The target was a YraN family protein from Arcanobacterium hippocoleae.

Target sequence: MELTTKERTEIAAYTNRELGAWGEDLAVQMLATKGFSILARNWRCRYGEIDIVAFDPQDRAVIAMEVKTRRTVQSGLPEEAITVQKLQRLRILIVAWISAHREECRHLFWNELQVQVIAVDIRGDHYAIRYLREL

Starting binder sequence: EPEVYDVKVSYKVKADGTAKLFEVIVDEDGEPTIDEIDEVDADEDETVTFEFEVTNLSNFIMFMHIRDNGRSFLVAFTVDENGNAIEVARDRER

Structure prediction before any mutation:
């Protein structure tokens, strides 16, 4: 996916917080084109936070998603590994979220809970969005 | 006097690890609290059985198996008026 010269200039000046917000907005747009519903953003409780809660109507799944946005690093470097501990936390958090929103979600007839990580990688004049589903 | 429901669940585990049982309690403000009910170490292919009491049928219960290799598996369920566990979701990872 291509970035305009204006977009590249703006992104280059972003703080880490602004970059994270930009990547999250992009992930939401991509999820909408795939037919997902966005149920929540930046939800917090005492056990942590969830960047995006989405519903996949094809799988009938309520999904906790973390969005990781990165600028290009040295060529050939491996991307940051997703820890097992982070995925366990997201699993706990999605159960906490659905427990707190059970009535609001009843009409969806959901039957699965999932966790996913979405990576947004900026590479010069392009960006790529990837699902990291391992673990 | 509040009703108490006696519940029994059994899950077979795929690896050595620790099986845990949690109750999720949501307050009037929507804030969750996760209480551990029980836990047991279990070997690969062992069936873990938990027996416990529930007083609020609206709460989700979580069975979580944390394997020695660090992977985990989660089942979320509720309890019906007969004390039966009704699964509402499984973790996609098995």
């Amino acid at each position: 996916m291509e970035l305009t010269t204006k977009e590249r200039t703006e992104i280059a000046a972003y703080t880490n917080r602004e970059l994270g917000a930009w990547g999250e907005d992009l992930a939401v747009q991509m999820l909408a084109t795939k037919g997902f519903s966005i149920l929540a953003r930046n939800w917090r409780c005492r056990y942590g936070e969830i960047d995006i809660v989405a519903f996949d109507p094809q799988d009938r799944a309520v999904i906790a998603m973390e969005v990781k946005t990165r600028r290009t690093v040295q060529s050939g470097l491996p991307e940051e590994a997703i820890t097992v501990q982070k995925l366990q936390r997201l699993r706990i958090l999605i159960v906490a979220w659905i427990s707190a929103h059970r009535e609001e979600c009843r009409h969806l007839f959901w039957n699965e809970l999932q966790v996913q990580v979405i990576a947004v990688d900026i590479r010069g004049d392009h960006y790529a969005i990837r699902y990291l589903r391992e673990l | 006097e509040p009703e108490v429901y006696d519940v029994k669940v059994s899950y077979k585990v795929k690896a050595d690890g620790t099986a845990k049982l949690f109750e999720v309690i949501v307050d009037e403000d929507g804030e969750p609290t996760i209480d551990e009910i029980d836990e047991v170490d279990a070997d690969e292919d062992e069936t873990v059985t938990f027996e416990f009491e529930v007083t609020n049928l609206s709460n989700f219960i979580m069975f979580m198996h944390i394997r020695d290799n660090g992977r985990s598996f989660l089942v979320a369920f509720t309890v019906d008026e007969n004390g039966n566990a009704i699964e509402v979701a499984r973790d996609r990872e098995r």

All structures and binding effects described here were computed, and none was measured.

In the first step, the binder substitution Ile34Trp was predicted to be unfavorable, and the starting design remained the parent sequence. On strand 3, isoleucine had rested against target Tyr47 and made a backbone hydrogen bond to it. Tryptophan also reached target Ile92 and Ala96 but lost that bond, suggesting that its bulk displaced the backbone.

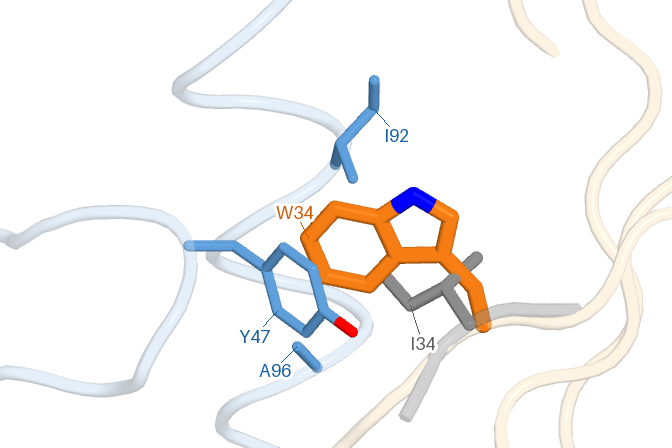
Ile34Trp is shown with target Tyr47, Ile92 and Ala96, with the old side chain gray, the new one orange and target residues blue. These views use one predicted model apiece and draw its polar contacts as dashes; the description keeps to bonds found in a majority of the models.

The binder carrying Glu31Phe matched the parent sequence in predicted binding and was not retained. The strand 3 glutamate had touched target Cys45 and held Arg46 through a salt bridge and a hydrogen bond. Phenylalanine found no lasting partner, so those interactions were apparently dispensable or offset by new contacts elsewhere.

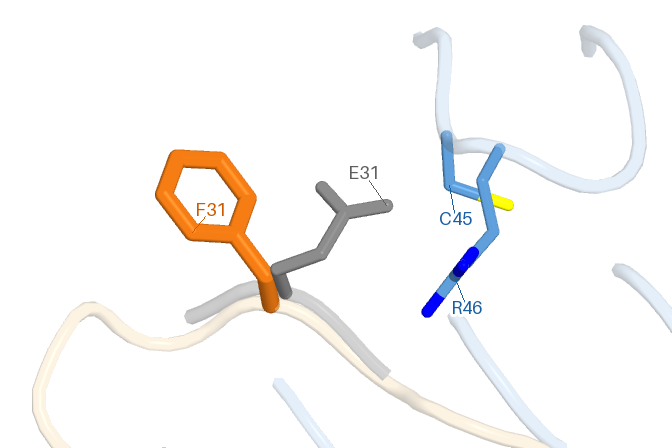
Glu31Phe is shown with target Cys45 and Arg46.

When Ser58Lys/Met64Trp/Ile66Thr was introduced, modelled binding held steady, and the parent sequence was kept. Binder loop residue 58 still bonded to target Arg102 through its backbone, which needs no particular side chain. On strand 5, tryptophan preserved the contact with target Ile92 and added Gln88, while threonine gave up a marginal contact with Gln88.

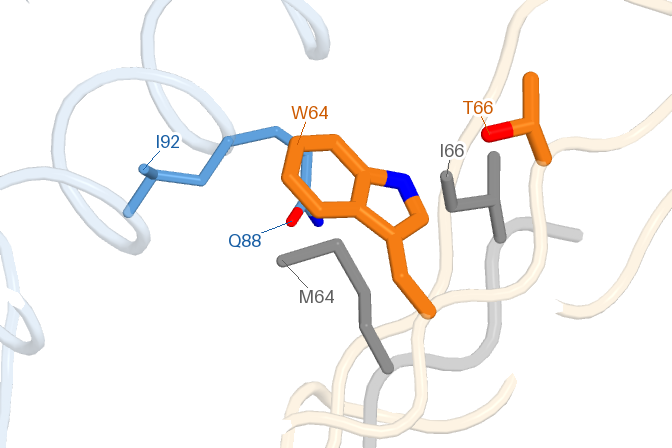
Met64Trp and Ile66Thr are shown with target Gln88 and Ile92.

Leu57Tyr/Phe60Tyr/Asp91Glu was computed to be favorable and became the parent sequence. On strand 5, Tyr60 kept the ring's contacts with target Ile98, Ser99, Arg102 and Trp110 and added Val95. In the binder's loops, Tyr57 had no stable partner, and Glu91 preserved the salt bridge to target Arg91. Binder Arg90 gained a main-chain hydrogen bond with target Leu113. The longer acid may have let the bridge and this strand pairing coexist, although no substitution was tested alone.

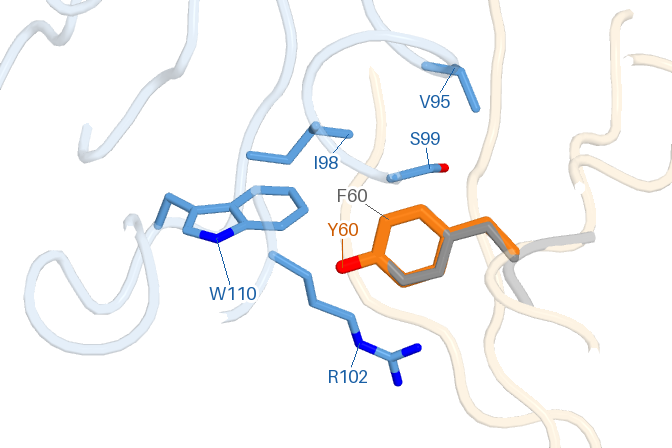
Phe60Tyr is shown with target Val95, Ile98, Ser99, Arg102 and Trp110.

The Ile34Val/Ala76Asp/Glu91Met variant fell far short of the parent sequence in predicted binding and was discarded. Valine kept the backbone bond to target Tyr47, and Asp76 on binder strand 6 formed a salt bridge with target Arg102. Methionine, being uncharged, lost the bridge to target Arg91 and lay against Trp110 and Asn111. The binder shifted, and its Tyr60 left target Ile98, Ser99 and Trp110, so the new charge pair seemed a poor exchange.

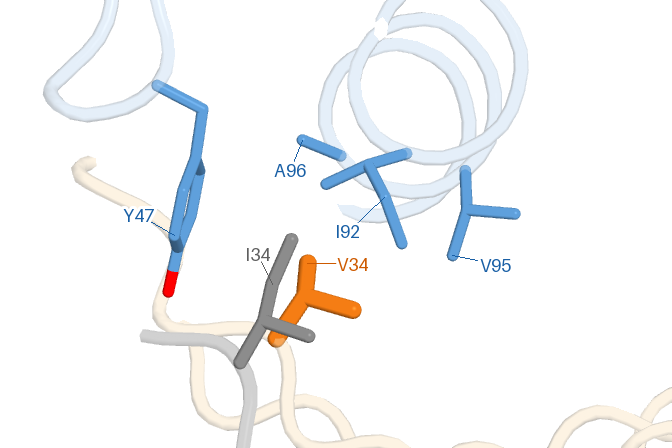
Ile34Val is shown with target Tyr47, Ile92, Val95 and Ala96.

With Pro32Ser/Phe73Leu/Arg92Asn, predicted binding was essentially unchanged, and the parent sequence stood. Serine on strand 3 lost proline's contact with target Cys45 but hydrogen-bonded to the backbone of Ala96. The loop asparagine replaced salt bridges to target Asp59 and Glu112 with a hydrogen bond to Glu112, while binder Arg94 took up Asp59. Binder position 73 remained peripheral, and the exchanges plausibly cancelled out.

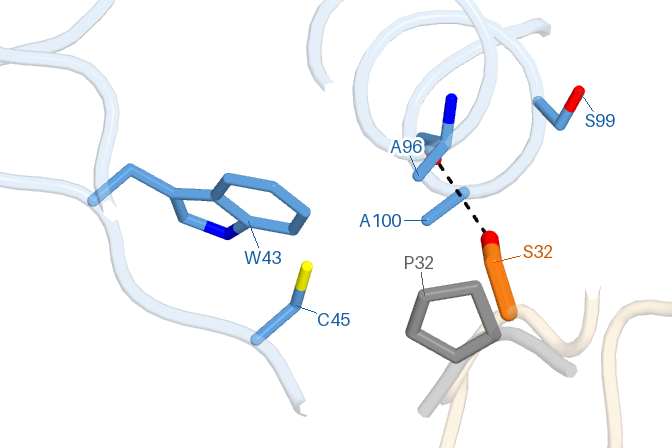
Pro32Ser is shown with target Trp43, Cys45 and Ala96.

Leu74Val was evaluated next, and the prediction was favorable, so it entered the parent sequence. The smaller strand 6 residue still met target Arg91 and Val95 but no longer reached Leu113. Binder Met64 gained contact with target Ile92, while binder Tyr60 lost target Trp110. Valine suits a β-strand, and its shorter reach may have let the sheet settle against the target helix.

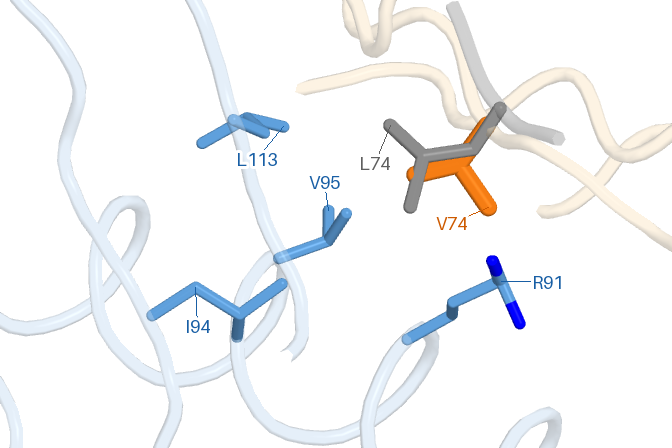
Leu74Val is shown with target Arg91, Ile94, Val95 and Leu113.

The binder carrying Val24Ala/Val74Ile/Ala89Ser/Arg92Asn underperformed the parent sequence in modelled binding and was set aside. Alanine on strand 2 only grazed target Ser99, and isoleucine lost target Val95. Serine on strand 7 loosened alanine's fit against target Trp110 through Leu113, and asparagine reduced the salt bridge with target Glu112 to a hydrogen bond. Binder Arg90 also lost its main-chain bond to target Leu113, pointing to weakened strand pairing.

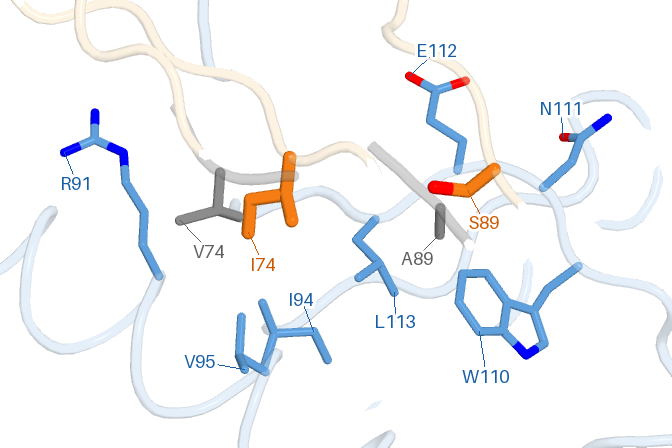
Ala89Ser and Val74Ile are shown with target Arg91, Val95 and Trp110 through Leu113.

When Tyr60Phe/Met64Leu/Glu91Pro was introduced, predicted binding declined sharply, and the variant was dropped. Phenylalanine kept tyrosine's partners, but leucine lost target Gln88 and Ile92. Proline gave up both the salt bridge to target Arg91 and the contact with Leu113. Being uncharged and restrictive to the backbone, it was a plausible cause, though not an isolated one.

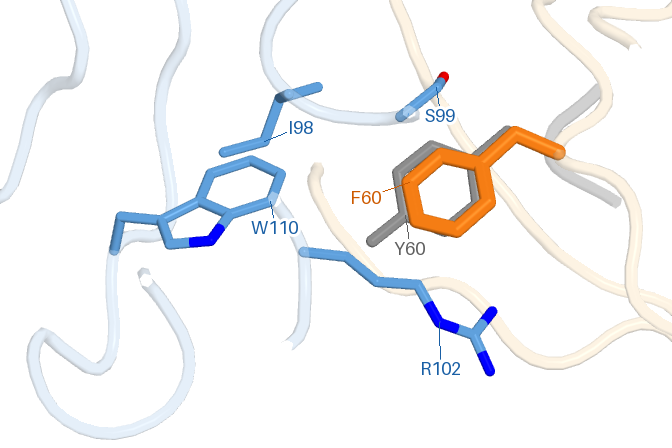
Tyr60Phe is shown with target Ile98, Ser99, Arg102 and Trp110.

The computed effect of Pro32Gly/Arg71Phe/Ala89Asn was strongly unfavorable, and the parent sequence was kept. Glycine lost proline's hold on target Cys45, Arg46 and Ala96, and neighboring binder Glu31 lost contacts too, perhaps because strand 3 became more flexible. Phenylalanine on strand 6 lay against target Glu134, and asparagine bonded to the backbone of target Asn111 while losing Glu112. These new contacts evidently did not compensate.

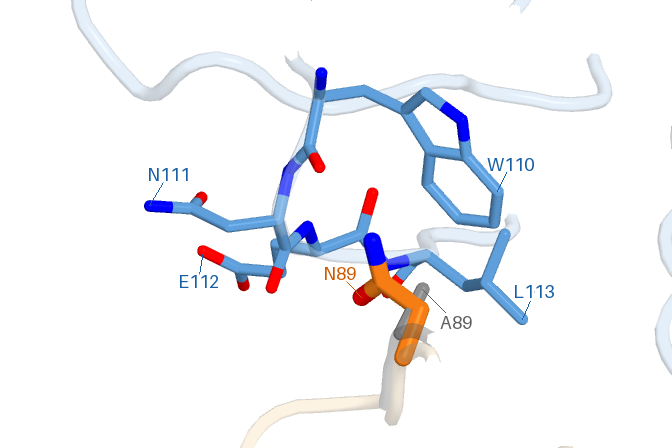
Ala89Asn is shown with target Trp110, Asn111, Glu112 and Leu113.

The Ser10Thr/Val74Leu/Glu91Phe variant trailed the parent sequence in predicted binding and was not retained. Binder position 10, on strand 1, stayed out of contact. Leucine reversed the earlier favorable substitution and lost target Val95. Phenylalanine covered target Arg91, Leu113 and Gln114 but could form no salt bridge, and binder Arg90 lost its main-chain bond to target Asn111. Added nonpolar surface seemed not to replace these polar links.

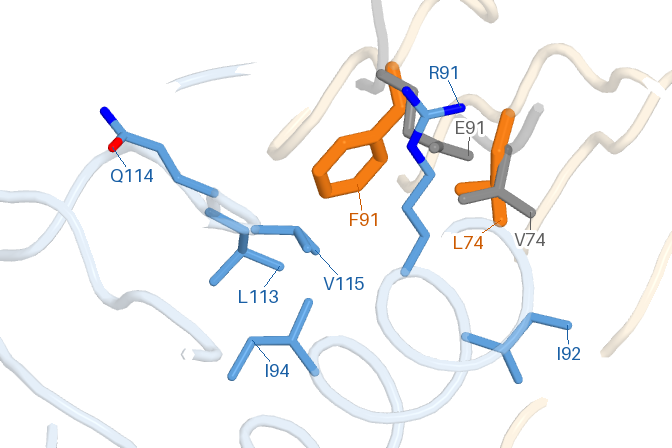
Glu91Phe and Val74Leu are shown with target Arg91, Leu113 and Gln114, with the old binder superposed on the new pose.

With Ser72Tyr/Val74Glu/Glu91Asp, modelled binding fell steeply, and the variant was discarded. Tyrosine on strand 6 lost serine's backbone bond to target Arg91. Glutamate made no stable contact where valine had met target Arg91 and Val95, probably because a charge suited that nonpolar site poorly. Aspartate kept the salt bridge, yet the binder moved and its strand 7 lost contacts with target Trp110 and Asn111.

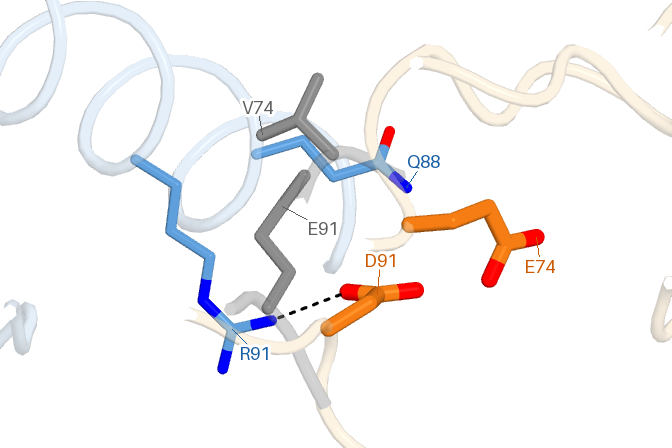
Glu91Asp and Val74Glu are shown with target Gln88 and Arg91, with the old binder superposed on the new pose.

Pro32Leu/Met64Ser/Arg71Ile/Phe73Leu was predicted to be unfavorable and was not carried forward. Binder Leu32 kept proline's contacts and added target Trp43, isoleucine met target Arg91, and binder Leu73 had no steady partner. Serine, however, only brushed target Gln88 and lost Ile92, while binder Val26 and Glu31 also lost contacts. Removing methionine's nonpolar reach toward the helix may have contributed to the decline.

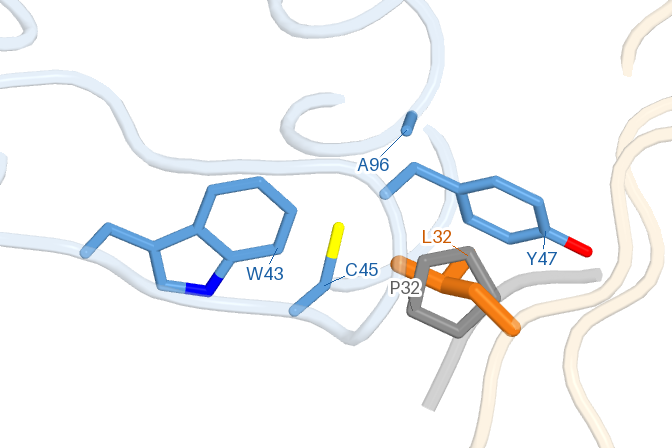
Pro32Leu is shown with target Trp43, Cys45, Tyr47 and Ala96.

The binder carrying Val74Ile/Val88Ala/Glu91Asp/Arg92Asn fell far below the parent sequence in computed binding and was dropped. Isoleucine exchanged target Val95 for Leu113, and alanine on strand 7 no longer reached target Trp110. Aspartate kept the bridge to target Arg91 but lost Leu113, and asparagine lost the bridge to target Glu112. An acid at binder position 91 was thus apparently insufficient when its surroundings were weakened.

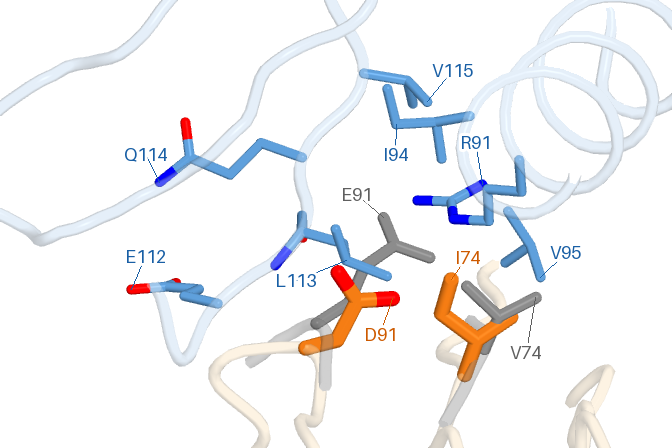
Glu91Asp and Val74Ile are shown with target Arg91, Val95, Glu112 and Leu113.

When Asp35Asn/Ile61Phe/Met62Ala/Val88Ile was introduced, predicted binding improved, and the variant became the parent sequence. Asparagine on strand 3 made no stable contact. On strand 5, phenylalanine only grazed target Val95, while alanine kept Val95 and released Ile92. Binder Phe22 now met target Ile92, binder Met64 reached target Arg91, and binder Val24 moved from target Ser99 to Ala96. Binder Ile88 stayed against target Trp110. The small alanine may have let its neighbors approach the helix, but the gain belonged to the set as a whole.

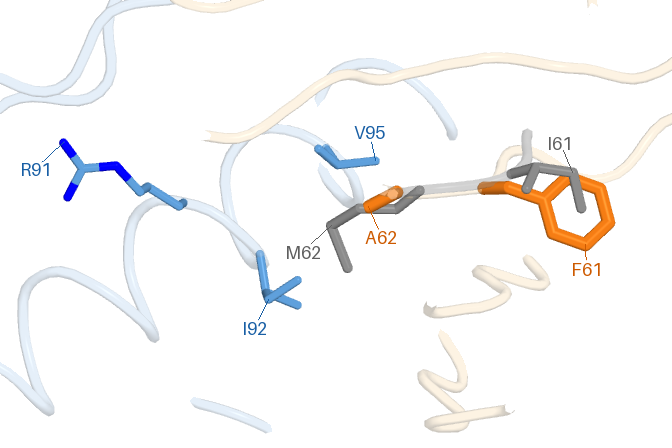
Met62Ala and Ile61Phe are shown with target Arg91, Ile92 and Val95.

The prediction for Met64Asp/Phe73Tyr/Glu91Tyr was strongly unfavorable, and the parent sequence stood. Aspartate lost target Gln88 and Arg91 and placed a charge against nonpolar Ile92, while binder Tyr73 had no lasting contact. Binder Tyr91 lay across target Arg91, Leu113 and Val115 without a salt bridge. Both the misplaced charge and the missing one were likely costs.

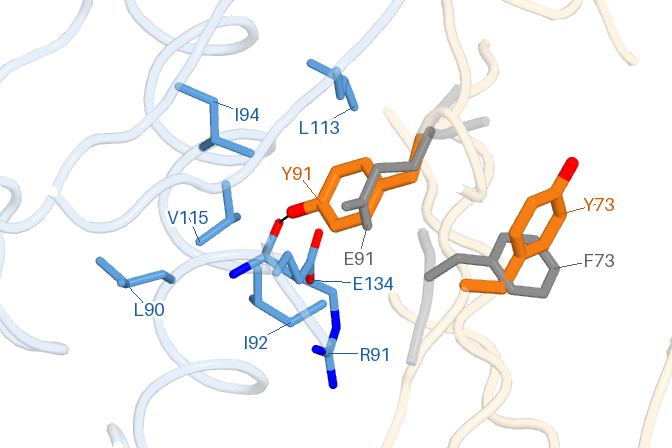
Glu91Tyr and Phe73Tyr are shown with target Arg91, Leu113 and Val115.

The Glu31Ala variant matched the parent sequence in modelled binding and was not adopted. Alanine lost the contacts with target Cys45 and Arg46, including the hydrogen bond to the Arg46 backbone. Together with the earlier phenylalanine, this suggested that the glutamate contributed little, perhaps because water competes well for such polar contacts.

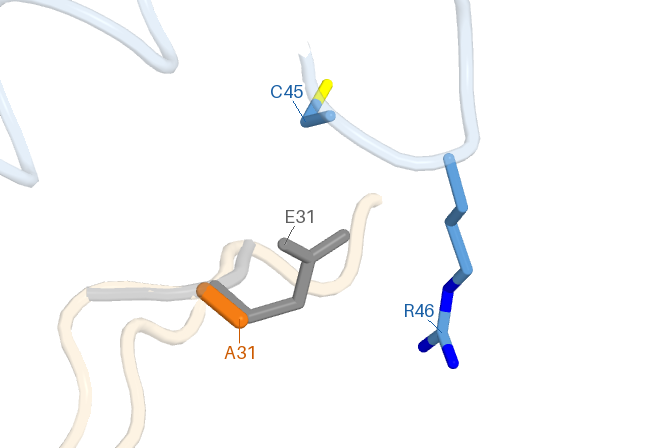
Glu31Ala is shown with target Cys45 and Arg46.

With Met64Leu/Arg90Gln/Arg92Lys, predicted binding held steady, and the parent sequence was kept. Leucine still met target Arg91 and Ile92, so it was tolerated here, unlike the earlier combination containing it and Glu91Pro. Glutamine on strand 7 kept the main-chain bond to target Leu113 but lost that to Asn111. Lysine touched target Glu112 without a salt bridge, implying that this bridge was not essential.

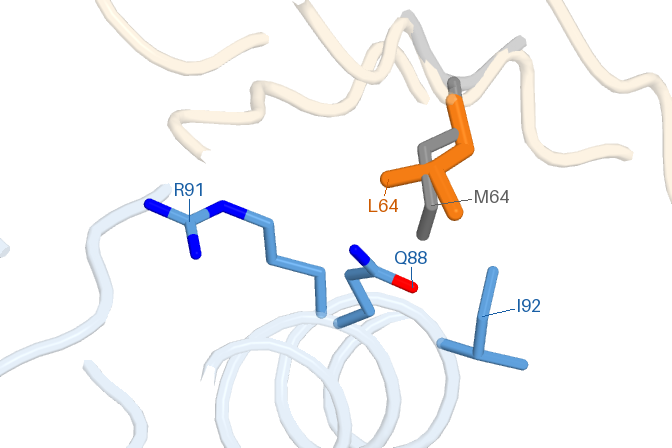
Met64Leu is shown with target Gln88, Arg91 and Ile92.

Thr33Tyr was computed to be neutral and was not retained. Threonine on strand 3 had only skimmed target Arg46 and Tyr47, whereas tyrosine lay against Arg46 and hydrogen-bonded to it. The contacts did not explain why this brought no gain.

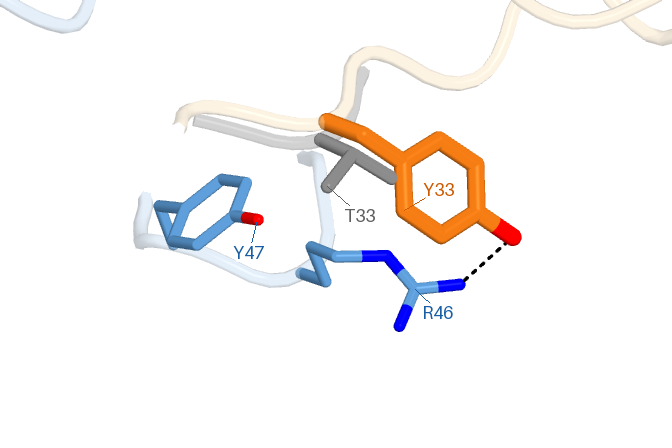
Thr33Tyr is shown with target Arg46 and Tyr47.

The best design overall carried Asp35Asn/Leu57Tyr/Phe60Tyr/Ile61Phe/Met62Ala/Leu74Val/Val88Ile/Asp91Glu. It was predicted to bind far better than the starting design, and its interface was modelled with confidence.

Final binder sequence: EPEVYDVKVSYKVKADGTAKLFEVIVDEDGEPTINEIDEVDADEDETVTFEFEVTNYSNYFAFMHIRDNGRSFVVAFTVDENGNAIEIARERER

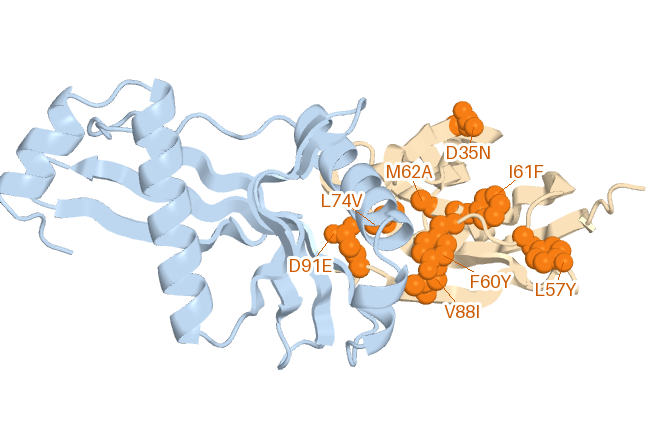
The final complex is shown with the target pale blue, the binder pale orange and side chains that differ from the start as orange spheres.

Taken together, the predictions favored a largely nonpolar binder sheet against the target helix from Gln88 to Arg102. Compact residues suited the area around target Val95: binder Val74, the only gain isolated by a single substitution, and Ala62, which arrived with others. Binder position 64 accepted methionine, leucine or tryptophan against target Ile92, and an aromatic ring at binder position 60 covered target Ile98, Ser99 and Arg102. On strand 3, Ile34 kept a backbone bond to target Tyr47, whereas binder positions 31 and 33 tolerated change.

The predictions also favored pairing binder strand 7 with target Asn111 to Leu113. This involved a branched nonpolar residue at binder position 88 against target Trp110, alanine at binder position 89 and the backbone at 90. Binder Glu91 supplied both the charge for target Arg91 and the length to reach Leu113, and every variant replacing it fared worse, although always with other substitutions present. The predictions disfavored tryptophan at binder position 34 and, on the evidence of combined substitutions, glycine at 32, short polar residues at 64, larger or charged residues at 74, polar residues at 89 and any tested departure from glutamate at 91.